A nanobody against a Magnetovibrio ribosomal subunit interface protein

A phenylalanine, the only one in the site, sits on a strand near the N-terminus of the target, a ribosomal subunit interface protein from Magnetovibrio. The site spans that strand and a neighbouring helix bearing both aliphatic and acidic side chains. The binder is a 116-residue nanobody. Every structure and outcome here is computed, and none comes from a binding measurement.

Target sequence: MQVPVQVSFHGCDHSDAIQSLILDRIDKIEAKYGRFTHCRVVVELPHKSPTQGKLFHINIDMGVPGSGDIVHHDRGQNPAHEDVHVALRDAFGAVENQLDKVLTKRRDEQRKAVS

Starting nanobody: QVQLVESGGGLVRTGGSLRLSCAASGSTSDILFTKWYRQAPGLQREWIATISGRGTVFYASSVEGRFTGSRENEETVYLYLNNLEPEDTAVYYCEVANKRTKARYWGQGTQVTVSS

In silico complex, binder last:
Amino acid sequence: MQVPVQVSFHGCDHSDAIQSLILDRIDKIEAKYGRFTHCRVVVELPHKSPTQGKLFHINIDMGVPGSGDIVHHDRGQNPAHEDVHVALRDAFGAVENQLDKVLTKRRDEQRKAVS
Amino acid sequence: QVQLVESGGGLVRTGGSLRLSCAASGSTSDILFTKWYRQAPGLQREWIATISGRGTVFYASSVEGRFTGSRENEETVYLYLNNLEPEDTAVYYCEVANKRTKARYWGQGTQVTVSS
């Protein structure tokens, strides 16, 4: 059994499609980057002014063994994030970019210590 | 075909805790999600949690931090209800869907009653 992952929906309903999408992205991350110590995802549709429409905010907190936490918090005003699929793609993409940087640094430091 | 049995409901005081179980039998290898819903008298069913085959748990905001889901195996999931309030009084149901056929199966429900 993998480390438990928690996903929460605030201000919006779930759907099977969105839950499957999130699960697929988490599975891909684990397959590519290895186990994480925890993972929490919040899918939020906060109330906005009537003039801006409703923008999804995706927050991801992920623990990487031997490293600090990877944290992604949507705080921007990207109008494309009226589409939850785009918001999720962008959020997980940002986490993957951070993971690439963290694991590259770890491998470089491990190589120096061995040599 | 999948049969579902919920159990673990009962009468509890405000602030109390219960553990609900959802036991599936039959063709369980194709279960994609096991979901928990609840329905208070006169209200629509409310989704509260989803537990994936790998144990990822999705929560509605109404129960986040108070309820915890877990998967024991392919057939059995739990829902731990903590810090219960009278508003949590409802019949609690589990639902599974076959990932190949999309057929949905429900249990008969288990009553949770929270007294003040």
């Amino acid at each position: 059994m993998q480390v438990p992952v928690q996903v929460s929906f605030h201000g919006c309903d779930h759907s099977d499609a969105i839950q499957s999408l999130i699960l697929d992205r988490i599975d891909k991350i684990e397959a590519k980057y290895g186990r994480f110590t925890h993972c929490r995802v919040v899918v939020e549709l906060p109330h906005k002014s009537p003039t801006q429409g409703k923008l999804f905010h995706i927050n991801i907190d992920m623990g990487v063994p031997g490293s600090g936490d990877i944290v992604h918090h949507d705080r921007g005003q990207n109008p494309a994030h009226e589409d939850v699929h785009v918001a999720l793609r962008d959020a997980f993409g940002a986490v993957e970019n951070q993971l690439d940087k963290v694991l590259t640094k770890r491998r470089d430091e491990q190589r120096k210590a061995v040599s | 075909q999948v049969q579902l049995v919920e159990s673990g409901g009962g009468l509890v005081r405000t602030g109390g805790s219960l553990r609900l179980s959802c036991a599936a039998s039959g063709s369980t290898s194709d279960i994609l999600f096991t979901k928990w819903y609840r329905q208070a008298p006169g209200l629509q069913r409310e989704w509260i949690a989803t537990i994936s085959g790998r144990g990822t748990v999705f929560y509605a905001s109404s129960v986040e931090g108070r309820f915890t889901g877990s998967r024991e195996n392919e057939e059995t999931v739990y829902l731990y209800l903590n810090n219960l309030e009278p508003e949590d009084t409802a019949v609690y149901y589990c639902e599974v869907a076959n990932k190949r056929t999309k057929a949905r199966y429900w249990g008969q429900g288990t009553q949770v009653t929270v007294s003040s």

Numbering is sequential along each chain and follows no antibody scheme. At the start, the binder's CDR2 runs along the target strand, with V57 and Y59 making backbone hydrogen bonds to target V5, V7 and F9. Binder F33, T50 and S52 face the helix, while K35, R54 and R104 pair with its acidic residues. Each round modifies the current lead, which is initially this design.

The first round tries R54->D/F58->M, and binding drops sharply, per the model. No reliable placement of the nanobody emerges. Binder R54 had formed salt bridges with target D27 and E30, which an aspartate would be expected to repel, and F58 had rested against target V7, F9, Q19 and I22. Either loss could be responsible.

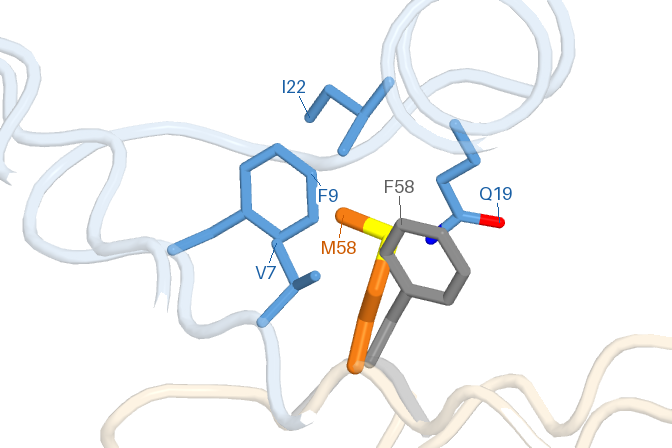
F58->M overlaid on the earlier pose near target V7, F9, Q19 and I22, with the old side chain gray, the new one orange and target residues blue. In every panel, a dashed line is a polar contact in that particular model; some don't hold up in repeat predictions, and the text doesn't count them.

Predicted affinity after K35->H/G55->Y is greatly reduced. The model cannot settle on a complex. In the lead, K35 of CDR1 hydrogen bonds to target H14 and pairs with D16, a job for which histidine is shorter and mostly uncharged. G55 in CDR2 only grazes target V5, but tyrosine adds bulk and restricts the backbone. The two effects cannot be separated.

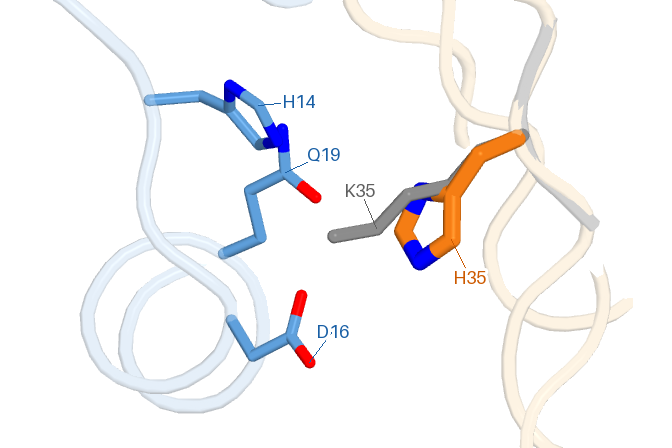
K35->H overlaid on the earlier pose, with target H14, D16 and Q19.

The computed effect of F58->W, judged against the current lead, is a large reduction in binding. The pose becomes uncertain. Binder F58 fits between target strand residues V7 and F9 and helix residues Q19 and I22. Tryptophan is also aromatic, so its larger ring system is the likely difficulty.

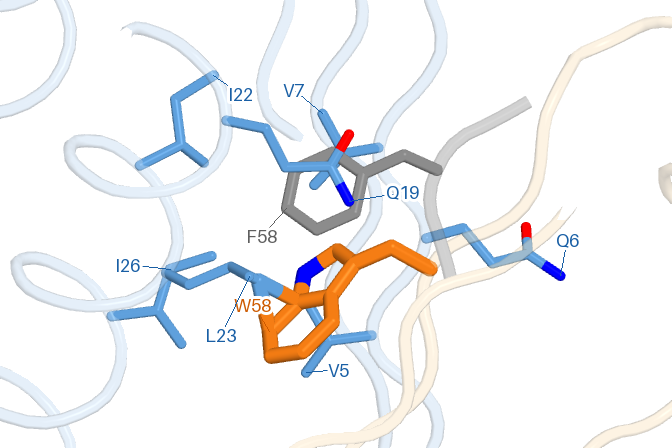
F58->W with target V5, Q6, V7, Q19, I22, L23 and I26.

The F58->V variant is predicted to bind far more weakly than the current lead. It too lacks a dependable pose. Valine is hydrophobic but short and branched near the backbone, and it probably cannot span the gap from strand to helix as the phenyl ring does.

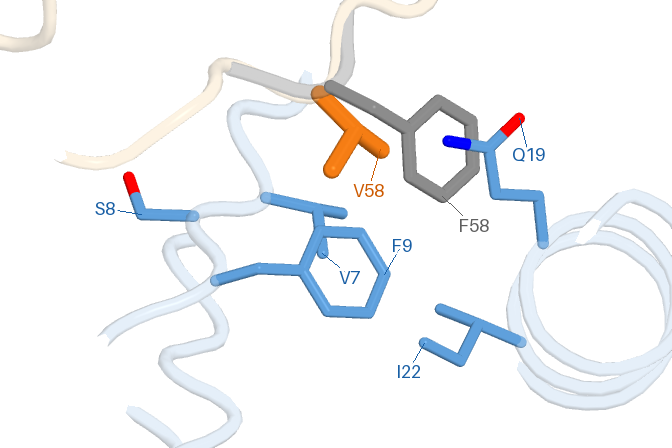
F58->V overlaid on the earlier pose, with target V7, S8, F9, Q19 and I22.

Following F58->A, modelled binding is much reduced. No clear binding arrangement remains. A methyl group should cause no crowding, so this result suggests that the ring's contacts with target V7, F9, Q19 and I22 are themselves needed.

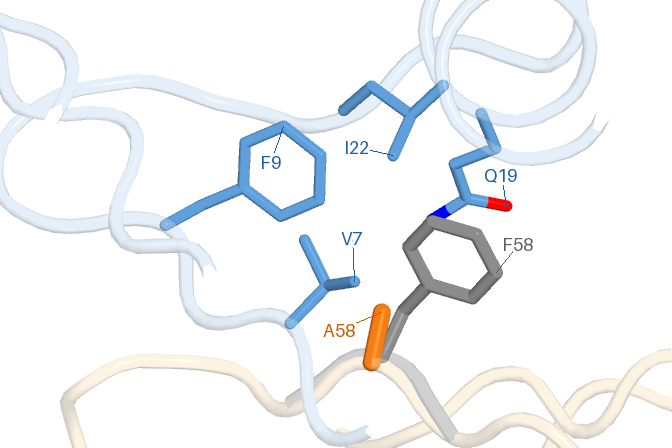
F58->A overlaid on the earlier pose, with target V7, F9, Q19 and I22.

Introduced into the current lead, Y59->W produces a large predicted gain in binding. This CDR2 position keeps its backbone hydrogen bonds to target V7 and F9, though the tyrosine's contact with Q6 goes. Binder F33, T56 and F58 all pick up contact with target L23. Meanwhile R54 stops lying against D27, V57 loses its backbone bond to V5, and R104 loses its salt bridge to D16. A closer fit around L23 may help, but this mixed exchange does not clearly explain the size of the gain. The W59 design becomes the lead.

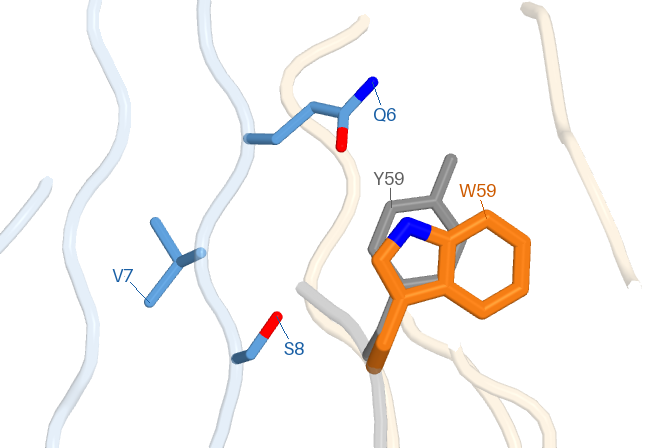
Y59->W with target Q6, V7 and S8.

The next round tries F33->Y, and binding falls, per the model. In the lead, this CDR1 ring lies against target D16, Q19 and L23, whereas the tyrosine only brushes D16. The added hydroxyl seems to keep the ring from seating on the helix. The V57 bond to target V5 and the R104 salt bridge return, and W59 gains a hydrogen bond to Q6, but these evidently do not compensate. F33 stays.

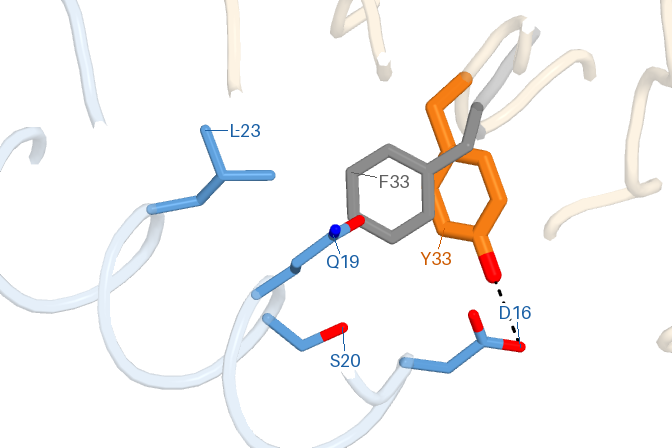
F33->Y with target D16, Q19, S20 and L23.

Expected affinity after L32->I/F58->R is far lower. The nanobody finds no convincing position. Binder L32 in CDR1 had only a glancing contact with target S20, while arginine at 58 would put a charge among V7, F9, I22 and L23. Given the earlier results at 58, arginine is the likelier cause, though it is not tested alone.

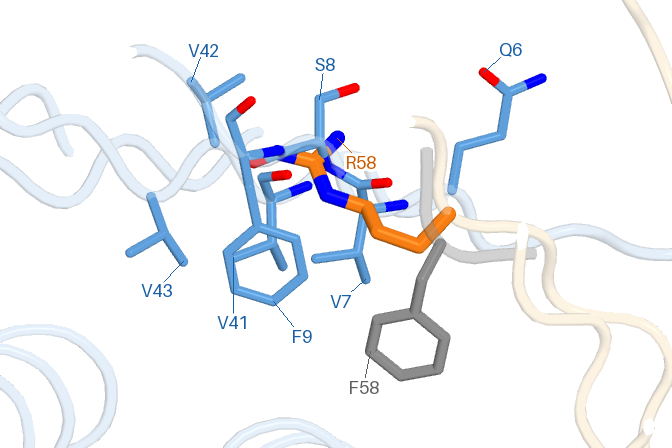
F58->R overlaid on the earlier pose, with target Q6, V7, S8, F9, V41, V42 and V43.

The effect of R54->P/W59->Y is a steep reduction in predicted binding. The model offers no trustworthy complex. Proline removes the salt bridge to target D27 and constrains the CDR2 backbone, while tyrosine undoes the earlier gain at 59. The starting design held its pose with Y59, so the proline probably contributes to the damage.

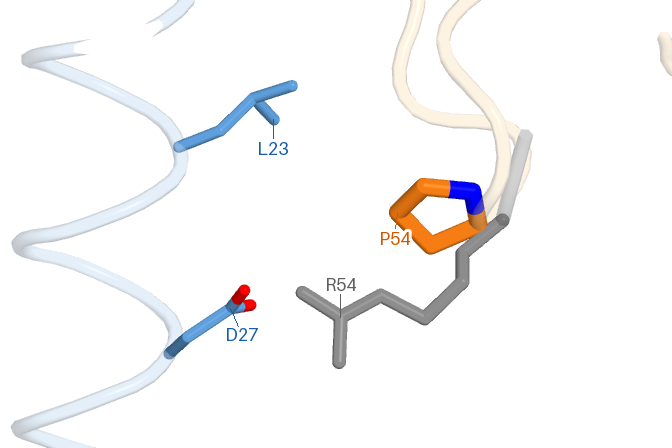
R54->P overlaid on the earlier pose, with target L23 and D27.

The S52->P variant is expected to bind much more weakly than the current lead. Its placement is unresolved. Binder S52 sits against target L23 early in CDR2. Proline lacks both the hydroxyl and the backbone NH, and it may distort the loop that lines up with the target strand.

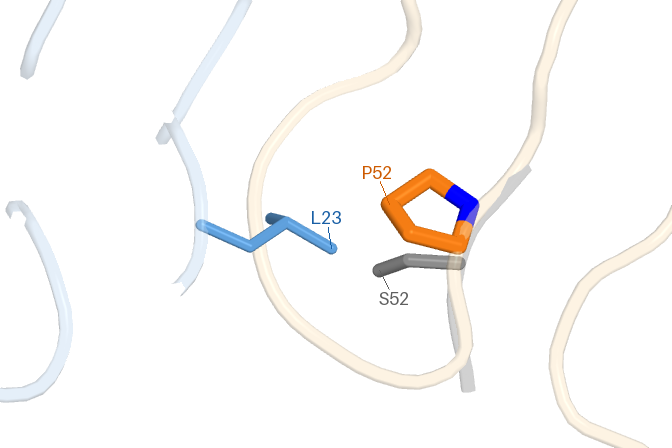
S52->P overlaid on the earlier pose, with target L23.

Following F33->Q/K35->Y, computed binding is heavily reduced. No credible pose is found. The pair removes both the ring covering target D16, Q19 and L23 and the amine serving H14 and D16. CDR1 plausibly loses its hold on the helix, but the share due to each substitution is unknown.

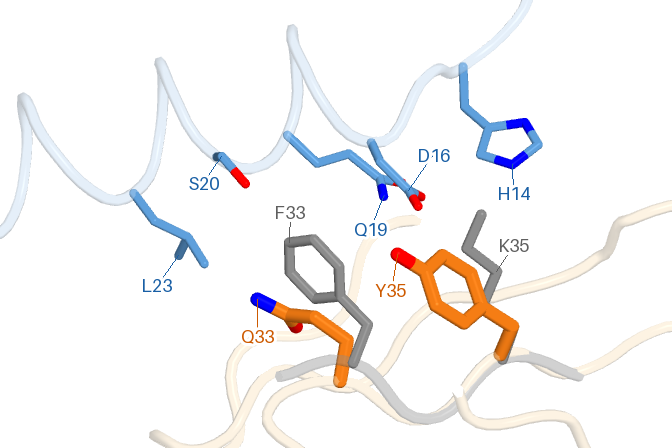
F33->Q/K35->Y overlaid on the earlier pose, with target H14, D16, Q19, S20 and L23.

Placed in the current lead, T56->M produces a gain in modelled binding. The CDR2 threonine touched target V5 and L23, and methionine keeps these while reaching V7 and I26. Its long, flexible, nonpolar side chain appears to suit the aliphatic surface between strand and helix. Binder V57 regains its backbone bond to V5 and W59 hydrogen bonds to Q6, while F33 and F58 give up contact with L23. M56 joins W59 in the lead.

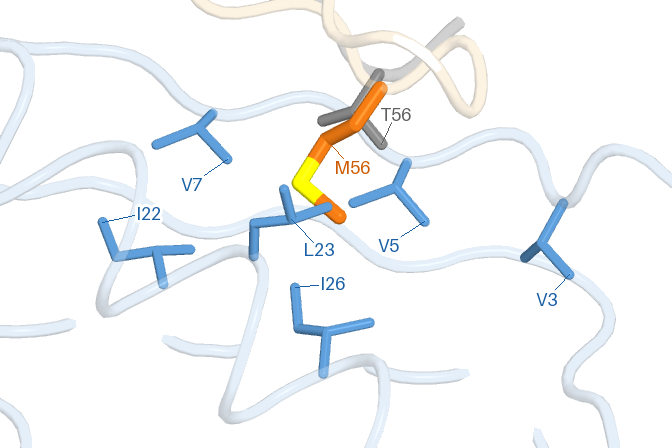
T56->M with target V3, V5, V7, I22, L23 and I26.

This round tries W59->Y/A97->F, and predicted binding drops. Tyrosine keeps the backbone bonds to target V7 and F9, but it merely rests on Q6 where tryptophan made a hydrogen bond. In CDR3, A97 had no consistent target contact, and phenylalanine only skims D16. The result agrees with the earlier preference for W59, although F97 may also contribute.

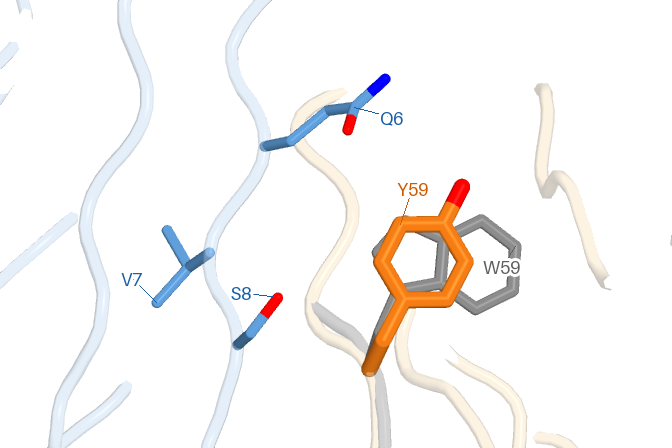
W59->Y with target Q6, V7 and S8.

Predicted affinity after T50->A is far lower. The nanobody shifts to a different pose, in which A50 makes only faint contact with target L23. The CDR2 threonine had both nestled against target Q19 and hydrogen bonded to it. Alanine has no hydroxyl and less bulk, so this small polar contact probably helps set the binder's orientation.

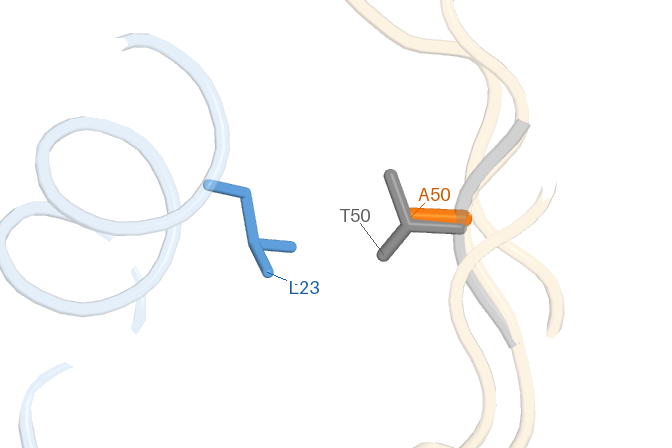
T50->A with target L23, the old binder overlaid on the new pose.

The modelled effect of R54->H, relative to the current lead, is a large reduction in binding. Arginine lay along target D27 and formed a salt bridge with it, while the shorter, mostly neutral histidine hardly reaches it. Farther away, binder W59 loses its hydrogen bonds to Q6 and F9, and framework E64 loses its bond to H10. The charge pair may therefore steady the whole strand pairing.

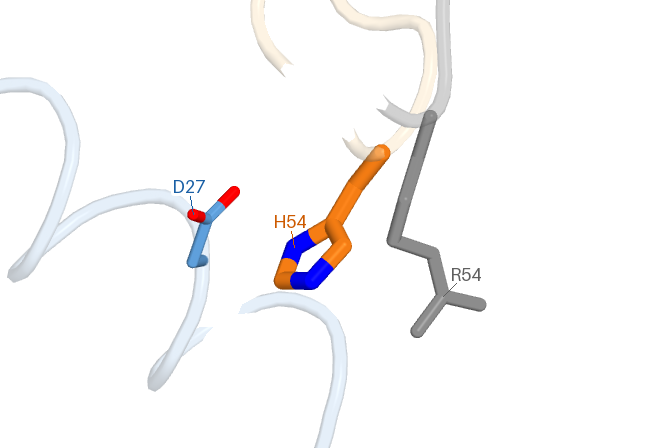
R54->H with target D27, the old binder overlaid on the new pose.

The V57->R/A97->L variant is predicted to bind more strongly than the current lead. Arginine preserves the CDR2 backbone bonds to target V5 and V7 and adds side-chain contact with Q6. Leucine rests against target D16, where alanine had no lasting contact. Binder R54 and M56 also reach target V3, and R54 makes a backbone hydrogen bond there that extends the pairing toward the N-terminus. Neither substitution can be credited alone, and both are carried forward.

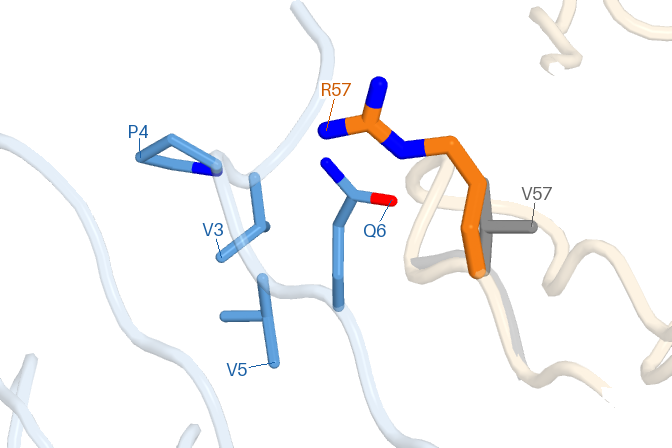
V57->R with target V3, P4, V5 and Q6.

Following F33->S/R54->F, predicted binding is severely reduced. The complex is no longer well defined. Serine gives up the ring that covered target D16 and Q19. Phenylalanine cannot replace the R54 salt bridges to D27 and E30, and it may disturb the contacts at V3. Both positions were sensitive to single substitutions, so both may contribute.

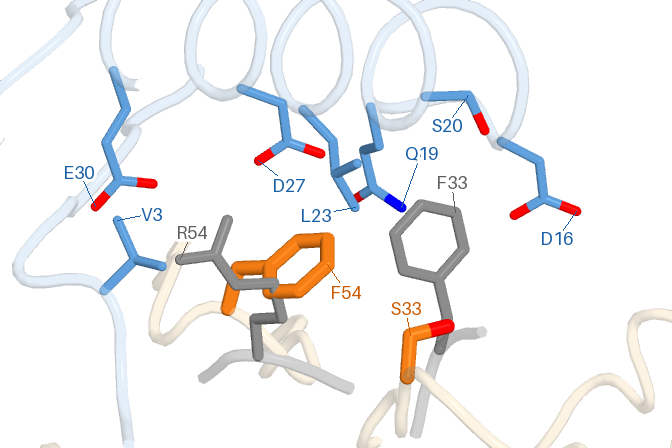
F33->S/R54->F overlaid on the earlier pose, with target V3, D16, Q19, S20, L23, D27 and E30.

Introduced into the current lead, F58->I produces a large loss in computed binding. The model again fails to place the nanobody with any certainty. Isoleucine is strongly hydrophobic, so the space bounded by target V7, F9, Q19 and I22 seems to need the size and flat shape of a phenyl ring as well.

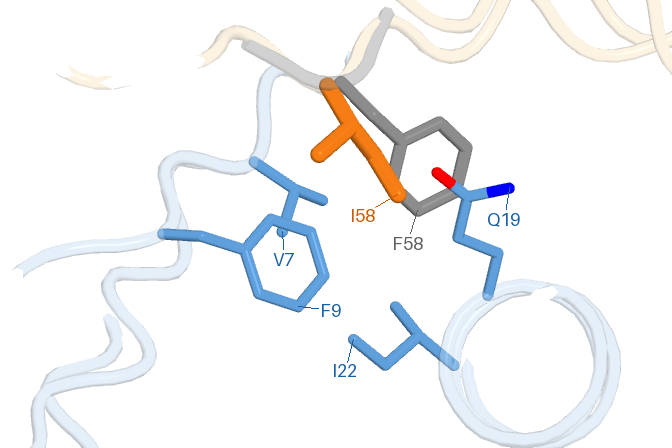
F58->I overlaid on the earlier pose, with target V7, F9, Q19 and I22.

The best design overall carries T56->M/V57->R/Y59->W/A97->L. It is predicted to bind far better than the starting nanobody, and its interface is modelled with confidence.

Final nanobody: QVQLVESGGGLVRTGGSLRLSCAASGSTSDILFTKWYRQAPGLQREWIATISGRGMRFWASSVEGRFTGSRENEETVYLYLNNLEPEDTAVYYCEVLNKRTKARYWGQGTQVTVSS

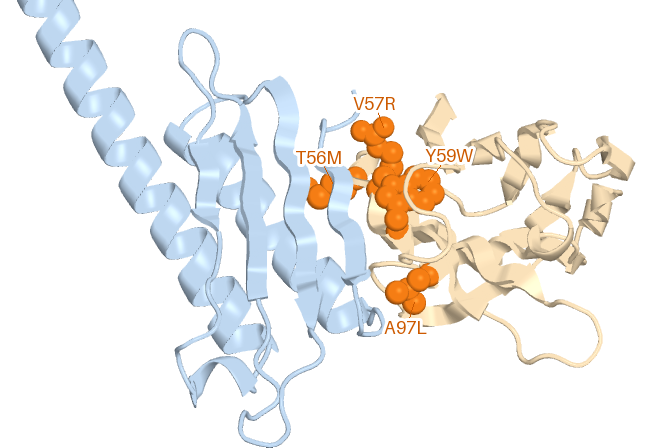
The whole final complex, with the target pale blue, the binder pale orange and side chains that differ from the start as orange spheres.

For this target, the predictions favor a binder that pairs its backbone with the N-terminal strand and fills the space between that strand and the helix. Binder R54, R57, W59 and S61 supply the backbone bonds, from target V3 to F9. Position 58 wants phenylalanine, since every replacement tried, whether smaller, larger or charged, came with an unresolved pose. Position 56 favors a long nonpolar side chain such as methionine, reaching target V5, L23 and I26, and position 59 favors tryptophan over tyrosine.

Along the helix, the predictions favor arginine at binder position 54 for target D27 and E30, threonine at 50 for Q19, and phenylalanine at 33 over D16 and Q19. Binder K35 and R104 provide positive charge beside target D16, and E64 meets S8, H10 and R40, though none of these is tested alone. R57 and L97 are supported only as a pair. The changes to avoid, by these predictions, are proline at 52 or 54, loss of the long positive side chain at 54, removal of the threonine at 50, a hydroxyl on the ring at 33, and any of the tested departures from F58.